# Fitting a minibinder to a bacterial tyrosine phosphatase

The surface covered by this minibinder is a patch of loops and short helical stretches on a protein-tyrosine-phosphatase from Bacillota. It mixes aromatic rings and prolines with glycines and a few polar side chains. All structures and binding effects described here are computed, not measured.

Target sequence: MEKIVFVCLGNICRSPMAEFVMKDLVEKEGKNFEVESRATSSWEHGNPIHPGTRALLTAYGIPFDATKGSQQISQEDFQYFDQIIAMDESNKENLEKMAPADQKHKIKMLLNKSVPDPWYTGDFEETYRLVKEGCLNILENNGK

Starting binder, 63 residues: SFKNMSFEERFKSAQELLKEAKELGLTVEEFRKIHEKLMKENDDEDPYLVGFEVLQKLIEEAR

Backbone model:
Amino acid sequence: MEKIVFVCLGNICRSPMAEFVMKDLVEKEGKNFEVESRATSSWEHGNPIHPGTRALLTAYGIPFDATKGSQQISQEDFQYFDQIIAMDESNKENLEKMAPADQKHKIKMLLNKSVPDPWYTGDFEETYRLVKEGCLNILENNGK
Amino acid sequence: SFKNMSFEERFKSAQELLKEAKELGLTVEEFRKIHEKLMKENDDEDPYLVGFEVLQKLIEEAR
């Protein structure tokens, strides 16, 4: 089983969207992935998935855990997950500072460009398009 | 202030600022560049607080 964690700044907008989009894709394709999400920061600790992300997931018929709270990535998480996927360059830089040296190789970007934070853009549809593209790429590459 | 807002109040206030910024013609790319620069200079600050303050400042300058 491949273990993947998506990571953004607050774990309320981008990385929860990626988590539940990926879980839905994995379920529908019968793949064997464990999928979670985390924050680089603790500022939103325990706060629920952002209302914009919840509305988007609902609109696309994507199930999600309404009880999920924001959680900062831990040292145990760096050991546990096989892939640690950043949403933007800032997330990647922070993950590289936090990770044990022997785990840094697991850290990569979702796409070859940053996914903008819809908390600031207001554009959750854009986030969804980019997140879905990245998730589909992961599924295709792990099929090799 | 931002720090005194609940989770829901922060969301609503940010949406109001984003709406005003769009009406004033401020670009998301201009905002992202300024926010990213300030976060590199102030990496121990709350990124959402910094972003909220940047939006307020840009709106004030555009008025």
């Amino acid at each position: 089983m491949e273990k993947i964690v998506f990571v953004c700044l607050g774990n309320i907008c981008r990385s929860p969207m990626a988590e539940f989009v990926m879980k839905d894709l994995v379920e529908k394709e019968g793949k064997n992935f464990e999928v979670e999400s985390r924050a680089t920061s603790s500022w939103e600790h325990g706060n629920p998935i952002h209302p914009g992300t919840r509305a988007l997931l609902t609109a696309y018929g994507i199930p999600f855990d309404a009880t999920k709270g924001s959680q900062q990535i831990s040292q145990e998480d760096f050991q546990y997950f096989d892939q640690i996927i950043a949403m933007d360059e800032s997330n990647k830089e922070n993950l590289e500072k936090m990770a044990p040296a022997d785990q840094k190789h697991k850290i990569k970007m979702l796409l070859n460009k940053s996914v903008p934070d819809p908390w600031y853009t207001g554009d959750f549809e854009e986030t969804y398009r980019l997140v879905k593209e990245g998730c589909l790429n992961i599924l295709e590459n792990n099929g090799k | 202030s931002f720090k005194n807002m609940s989770f829901e109040e922060r969301f609503k206030s940010a949406q109001e600022l984003l709406k005003e910024a769009k009406e004033l013609g401020l670009t998301v790319e201009e905002f992202r560049k300024i926010h990213e620069k300030l976060m590199k200079e102030n990496d121990d600050e709350d990124p959402y607080l910094v972003g909220f303050e940047v939006l307020q400042k840009l709106i004030e300058e555009a008025r």

Every replacement is made in the binder. Each mutant is built from and compared with the parent sequence, meaning the best design so far.

## Helices 2 and 3 of the binder

What do D46N, P47I and F52K do together? Binder Asp46 lies in a loop, and Pro47 and Phe52 in helix 3. The starting design has no reliable placement on the target, so their partners are unknown. The mutant is a poorer predicted binder. It has no reliable placement either, leaving no contacts to explain the drop.

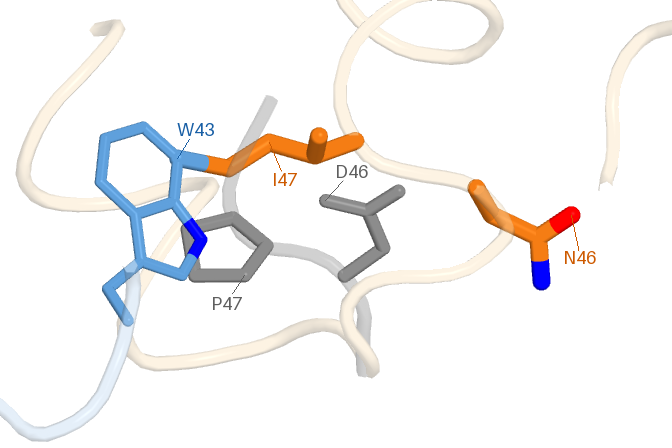
P47I and D46N near target Trp43, with the old binder laid onto the new pose; old side chains are gray, new ones orange and target residues blue. In every panel, a dashed line is a polar contact in that particular model; the text counts only contacts that most of the models share.

How does F31A fare? Binder Phe31, in helix 2, likewise has no assignable partners. This mutant scores below the parent sequence. Its position remains uncertain, but trimming a ring to a methyl group may remove surface useful for folding or binding.

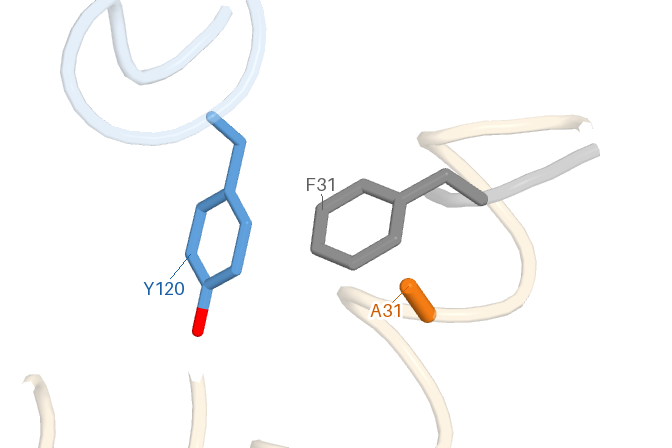
F31A with target Tyr120.

What follows from R32K, next door? The contacts of binder Arg32 are also undefined. The replacement is computed to be favorable and enters the parent sequence. The binder now has a credible pose, with Lys32 against target Tyr120. Both side chains are positive, so shape is the likelier cause: the slimmer lysine may lie more easily along the ring.

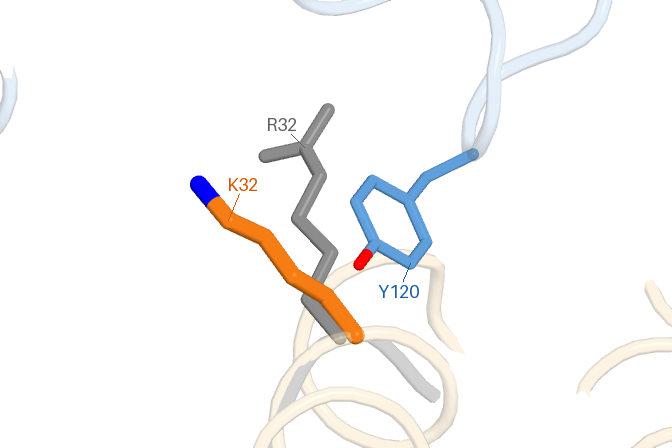
R32K beside target Tyr120, with the old binder laid onto the new pose.

## The target's proline and aromatic patches

What is the effect of F7Y with E36F? Binder Phe7, in helix 1, rests on target Pro51, while binder Glu36, in helix 2, meets target Trp43. The score is essentially unchanged, and the parent sequence stays. Tyr7 reaches target Pro48 as well as Pro51, Phe36 touches target Leu9, Trp43 and Tyr120, and binder Phe31 picks up target Trp119. These added contacts bring no evident net gain.

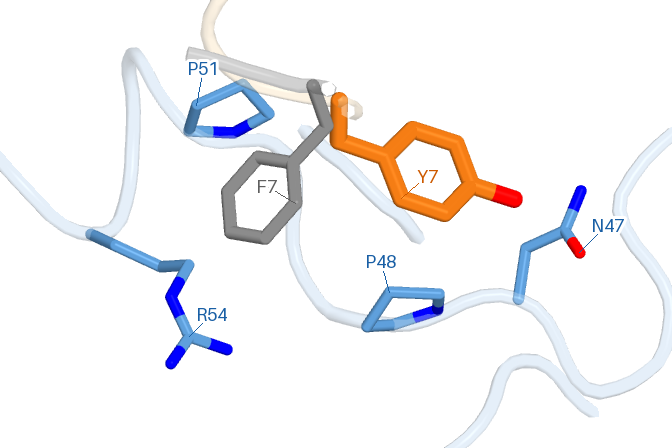
F7Y with target Asn47, Pro48, Pro51 and Arg54.

And if E36F comes with F11H and Y48H? Binder Phe11, in helix 1, lies against target His50, Pro51, Gly52 and Phe124. Binder Glu36 touches target Trp43, and binder Tyr48, in helix 3, touches target His50. The mutant is a far better predicted binder, and all three replacements are carried forward.

His11 keeps the same four partners, and Phe36 again spans target Leu9, Trp43 and Tyr120. His48 hydrogen-bonds to target Glu44 and sits against both it and Trp119. A compact polar ring plausibly suits a spot between an acid and an aromatic, although the gain cannot be assigned to one replacement.

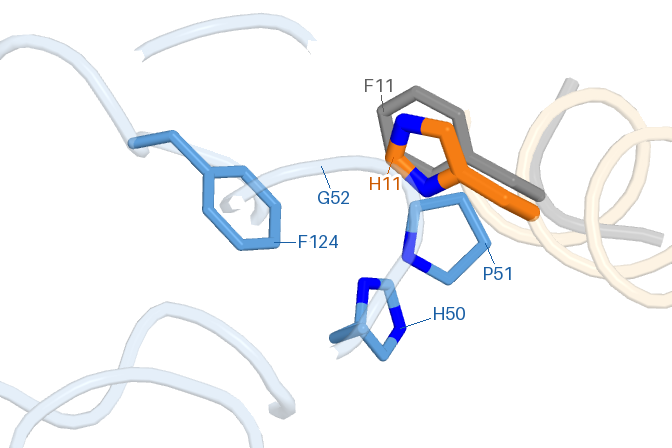
F11H with target His50, Pro51, Gly52 and Phe124.

Where do E8Q and H35F lead? Binder Glu8, in helix 1, only grazes target Pro51. Binder His35, in helix 2, contacts target Trp119 and Tyr120 and hydrogen-bonds to the latter. The pair is predicted to destabilize the complex severely. No dependable pose remains. Phenylalanine cannot make the histidine's hydrogen bond, a possible cause, though E8Q may contribute.

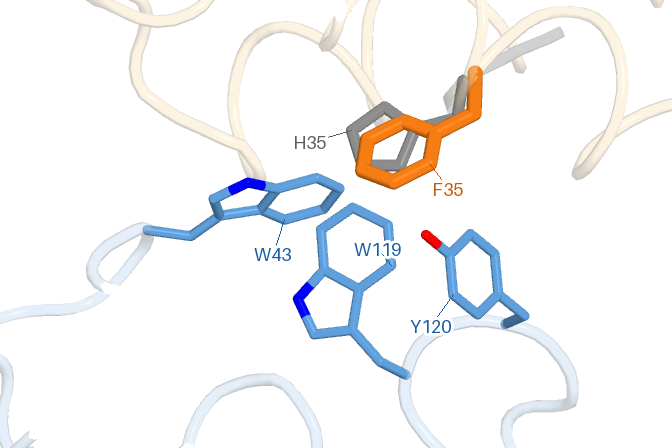
H35F with target Trp43, Trp119 and Tyr120, the mutant laid onto the earlier pose.

## Helix 1 and the following loop

What does F7T do on its own? Binder Phe7 now covers target Pro48, His50 and Pro51. The mutant scores far below the parent sequence. It cannot be placed with confidence. Aromatic faces pack well against proline rings, and a short threonine probably cannot span this stretch.

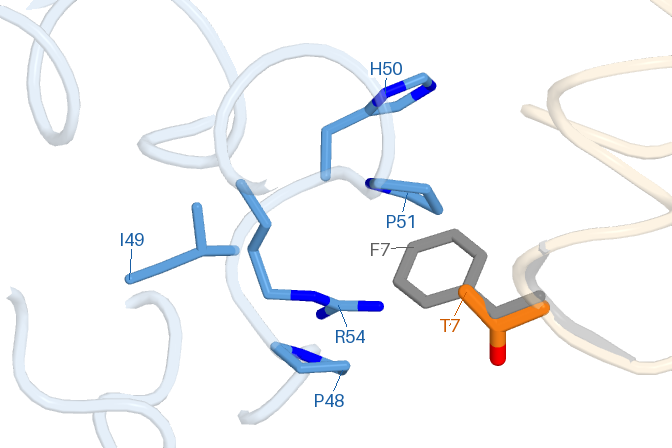
F7T with target Pro48, His50 and Pro51, the mutant laid onto the earlier pose.

How about F7L together with E8T? These replace the same binder ring and the glutamate that brushes target Pro51. The result is greatly inferior by the score. The binder shifts, leaving Leu7 in marginal contact with target Glu44 and Thr8 without a steady partner. Binder His11 gains a hydrogen bond to target His50 but loses Phe124. Hydrophobicity alone may not be enough at position 7, though the second replacement clouds that inference.

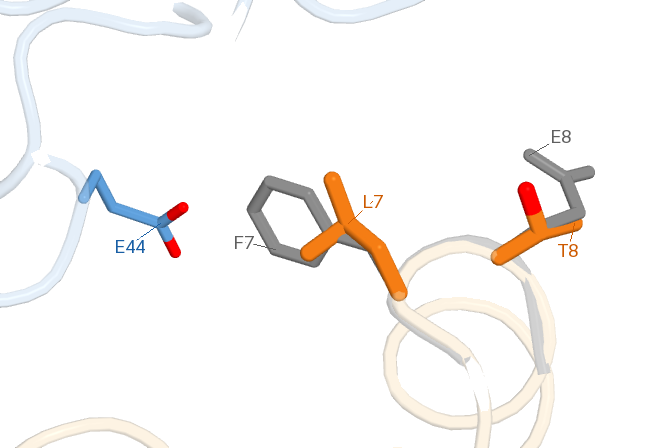
F7L and E8T with target Glu44, the old binder laid onto the new pose.

What happens when F7Y is paired with S13V? Binder Phe7 lies across target Pro48, His50 and Pro51, while binder Ser13, also in helix 1, has no steady target contact. This mutant is superior by the score and becomes the parent sequence. Tyr7 keeps all three partners and adds a hydrogen bond to the backbone of target Pro48. That bond is a plausible source of the gain, but Val13, which has no lasting target contact, could act within the binder. The earlier mutant containing F7Y had neither this bond nor a gain.

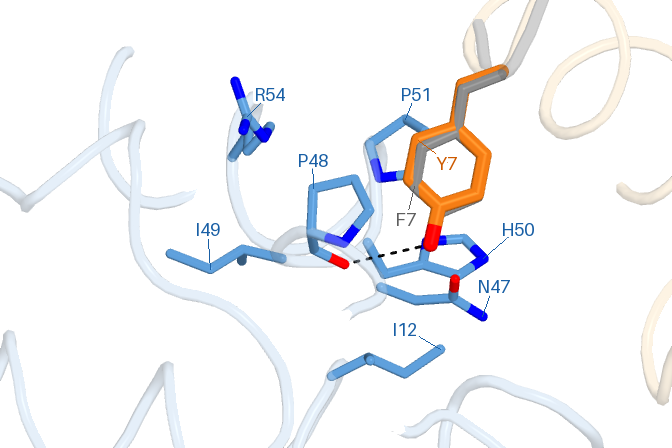
F7Y with target Pro48, His50, Pro51 and their neighbors.

Does L26I make a difference? Binder Leu26 sits in a loop with no consistent target partner. Predicted binding is about the same, and the replacement is not kept. Ile26 has no partner either, as fits a conservative exchange away from the interface.

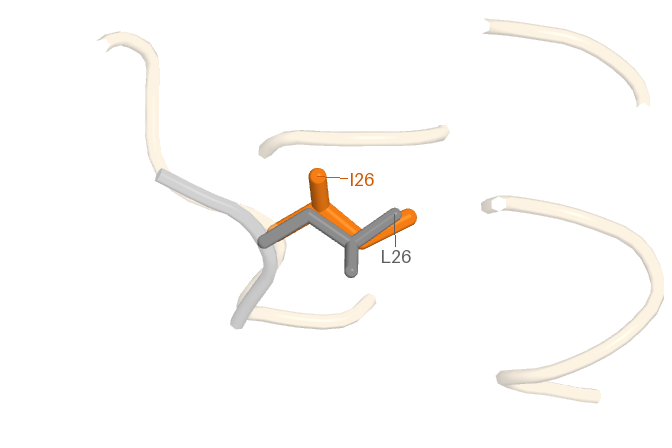
L26I, with no target residue close enough to be drawn.

## Around target Trp119 and Tyr120

What comes of combining F31I, K32Y and H35I in helix 2? All three original binder residues touch target Tyr120. Phe31 and His35 also meet target Trp119, and His35 supplies the hydrogen bond to Tyr120. The combination is computed to be highly unfavorable. The pose becomes unreliable, perhaps because two rings and a hydrogen bond go while a bulky tyrosine arrives. Their separate effects are unknown.

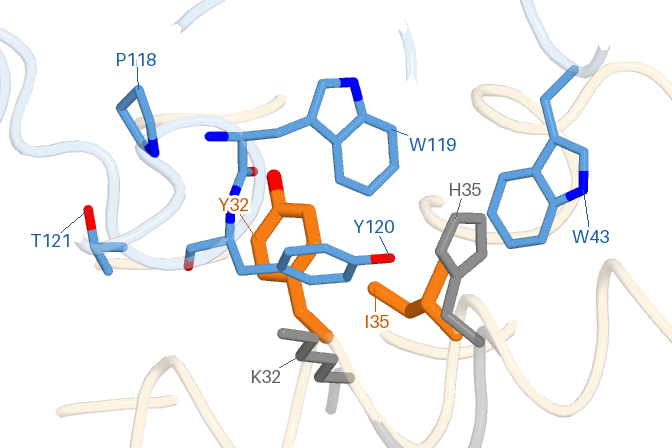
K32Y and H35I with target Trp43, Trp119, Tyr120 and Thr121, the mutant laid onto the earlier pose.

What about F31D alone? Binder Phe31 nestles against target Trp119 and Tyr120. The mutant is a much poorer predicted binder. It has no trustworthy pose. Aspartate brings a charge that is costly to bury, and since alanine also scored lower here, loss of the large nonpolar ring is a likely common cause.

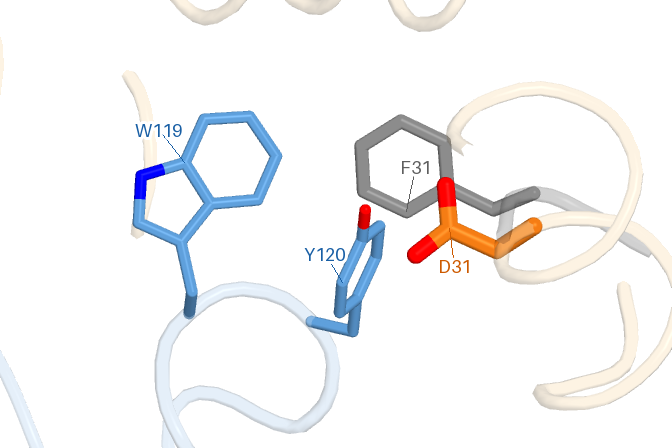
F31D with target Trp119 and Tyr120, the mutant laid onto the earlier pose.

## Across the binder's contact face

How does the design respond to H11E, H35Y and H48G? Binder His11 touches target His50, Pro51, Gly52 and Phe124. Binder His35 and His48 both contact target Trp119, and they hydrogen-bond to target Tyr120 and Glu44, respectively. The score falls far below that of the parent sequence. No convincing placement survives. An added charge, a longer ring and a deleted side chain could each disturb the fit.

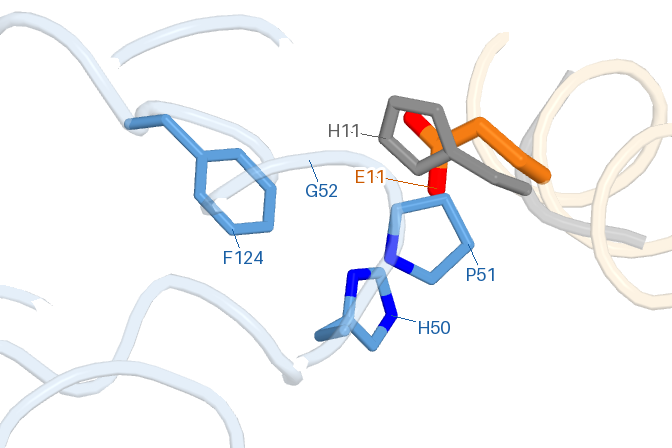
H11E with target His50, Pro51, Gly52 and Phe124, the mutant laid onto the earlier pose.

What do E8V, F36M and P47D bring? Binder Glu8 skims target Pro51, binder Phe36 spans target Leu9, Trp43 and Tyr120, and binder Pro47 rests on target Trp43. Together the replacements are predicted to destabilize the complex greatly.

Val8 settles on target Pro51, but Met36 retains only Leu9 and Asp47 has no steady partner. As the pose shifts, binder Tyr7 trades target His50 and Pro51 for Ile12, Asn47 and a hydrogen bond to the Ile49 backbone. Binder His11 also leaves Pro51. Removing two nonpolar contacts from target Trp43 may be what lets the binder slide.

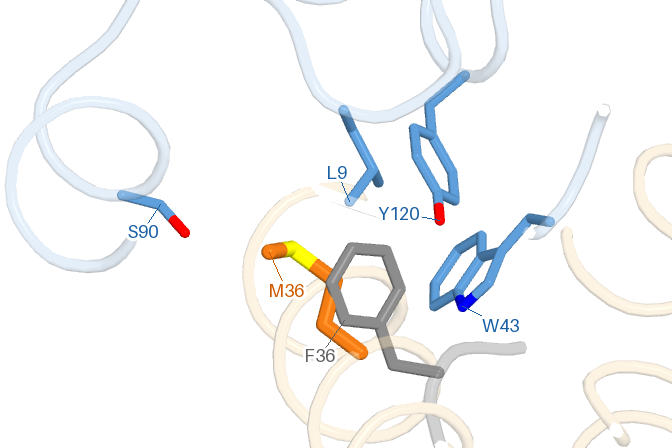
F36M with target Leu9, Trp43, Ser90 and Tyr120.

What is the result of Y7F with V28E? Binder Tyr7 covers target Pro48, His50 and Pro51 and bonds to the Pro48 backbone. Binder Val28, in helix 2, touches target Tyr120 and Thr121. The mutant is inferior by the score. Phe7 lacks the hydrogen bond and the His50 contact, while Glu28 keeps both of valine's partners. This fits a useful role for the tyrosine hydroxyl, though the new charge could also carry a cost.

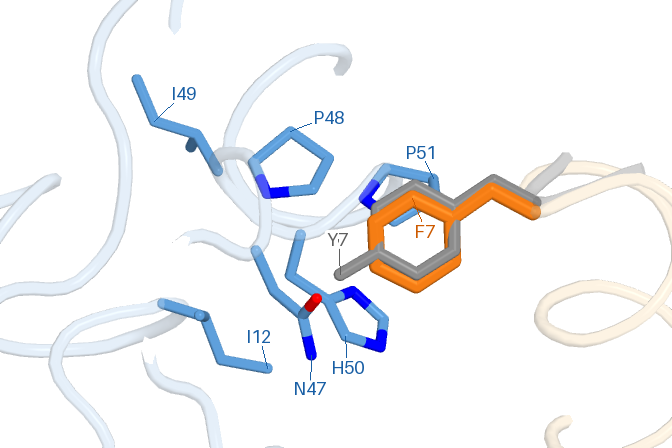
Y7F with target Pro48, His50, Pro51 and their neighbors.

How do E8D and P47T compare with the parent sequence? Binder Glu8 makes a glancing contact with target Pro51, and binder Pro47 lies on target Trp43. The pair is computed to be unfavorable. Asp8 contacts target Pro51 and forms a salt bridge with Arg54, while Thr47 stays on target Trp43 and hydrogen-bonds to its backbone.

Elsewhere, binder Tyr7 gains target Asn47 but loses His50. Binder His11 and Phe52 gain target Trp119, but His11 loses Gly52 and Phe124. The new contacts apparently do not repay the disturbed packing of helix 1.

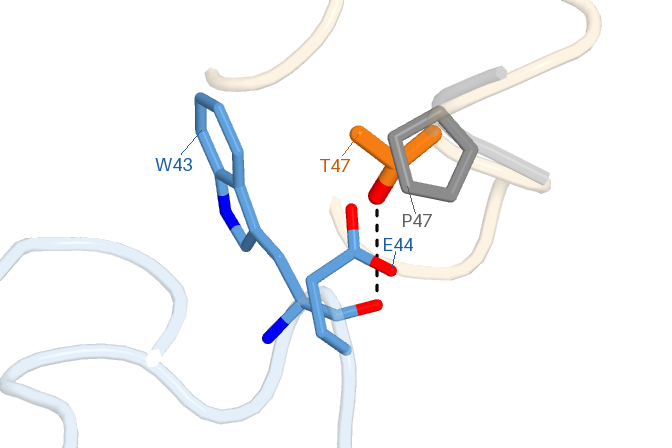
P47T with target Trp43 and Glu44.

What changes with V28I and H48Q? Binder Val28 meets target Tyr120 and Thr121, while binder His48 lies against target Glu44 and Trp119, hydrogen-bonding to Glu44. This mutant scores far lower than the parent sequence. Ile28 keeps both partners, and Gln48 keeps the hydrogen bond but not the packing. Binder Tyr7 swaps target His50 for Asn47, and binder His11 bonds to target His50 while losing Gly52 and Phe124. Either the missing ring or the added bulk could be responsible.

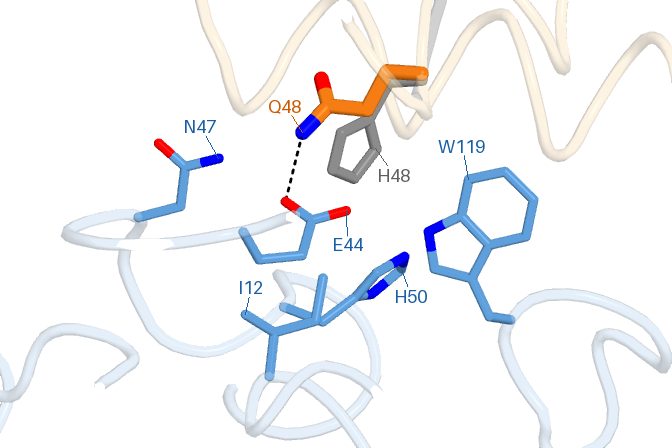
H48Q with target Glu44, His50, Trp119 and their neighbors.

And what does V28I do by itself? It adds one carbon where binder Val28 touches target Tyr120 and Thr121. The mutant is a far poorer predicted binder. Its pose is uncertain, which suggests that this spot tolerates little extra bulk. V28I could therefore account for the preceding drop, leaving the effect of H48Q unresolved.

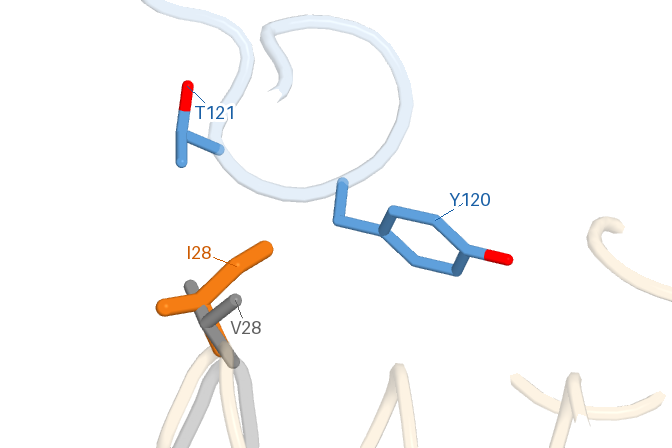
V28I with target Tyr120 and Thr121, the mutant laid onto the earlier pose.

## The whole interface

The best design carries F7Y, F11H, S13V, R32K, E36F and Y48H. It is a far better predicted binder than the starting design, and its interface is modelled with confidence.

Final binder: SFKNMSYEERHKVAQELLKEAKELGLTVEEFKKIHFKLMKENDDEDPHLVGFEVLQKLIEEAR

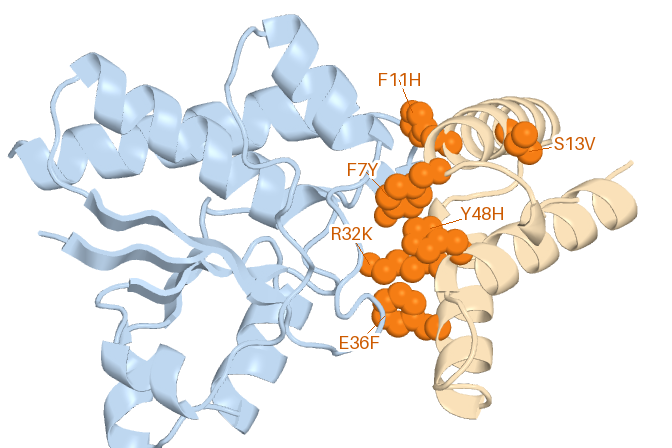
The final complex, with the target pale blue, the binder pale orange and side chains that differ from the start shown as orange spheres.

The predictions favor a binder that surrounds target Trp119 and Tyr120. That calls for an aromatic ring at binder position 31, lysine rather than arginine at 32, and a compact valine at 28. Histidine at 35 combines packing with a hydrogen bond, though it was never replaced alone. Binder Leu18 also touches target Tyr120 and binder Gln15 bonds to the target Gly122 backbone, but neither was varied.

Along target Pro48, His50 and Pro51, the predictions favor an aromatic at binder position 7, probably tyrosine, with His11 extending the contact to target Phe124. Target Trp43 is covered by nonpolar binder residues Phe36, Met39 and Pro47, while binder His48 links target Glu44 and Trp119. Support for positions 11, 36, 47 and 48 comes only from combined replacements, and Met39 is untested.

The computed results argue against small side chains at binder positions 7 and 31, an acid at 31, isoleucine at 28, and new polar contacts that come at the expense of existing packing.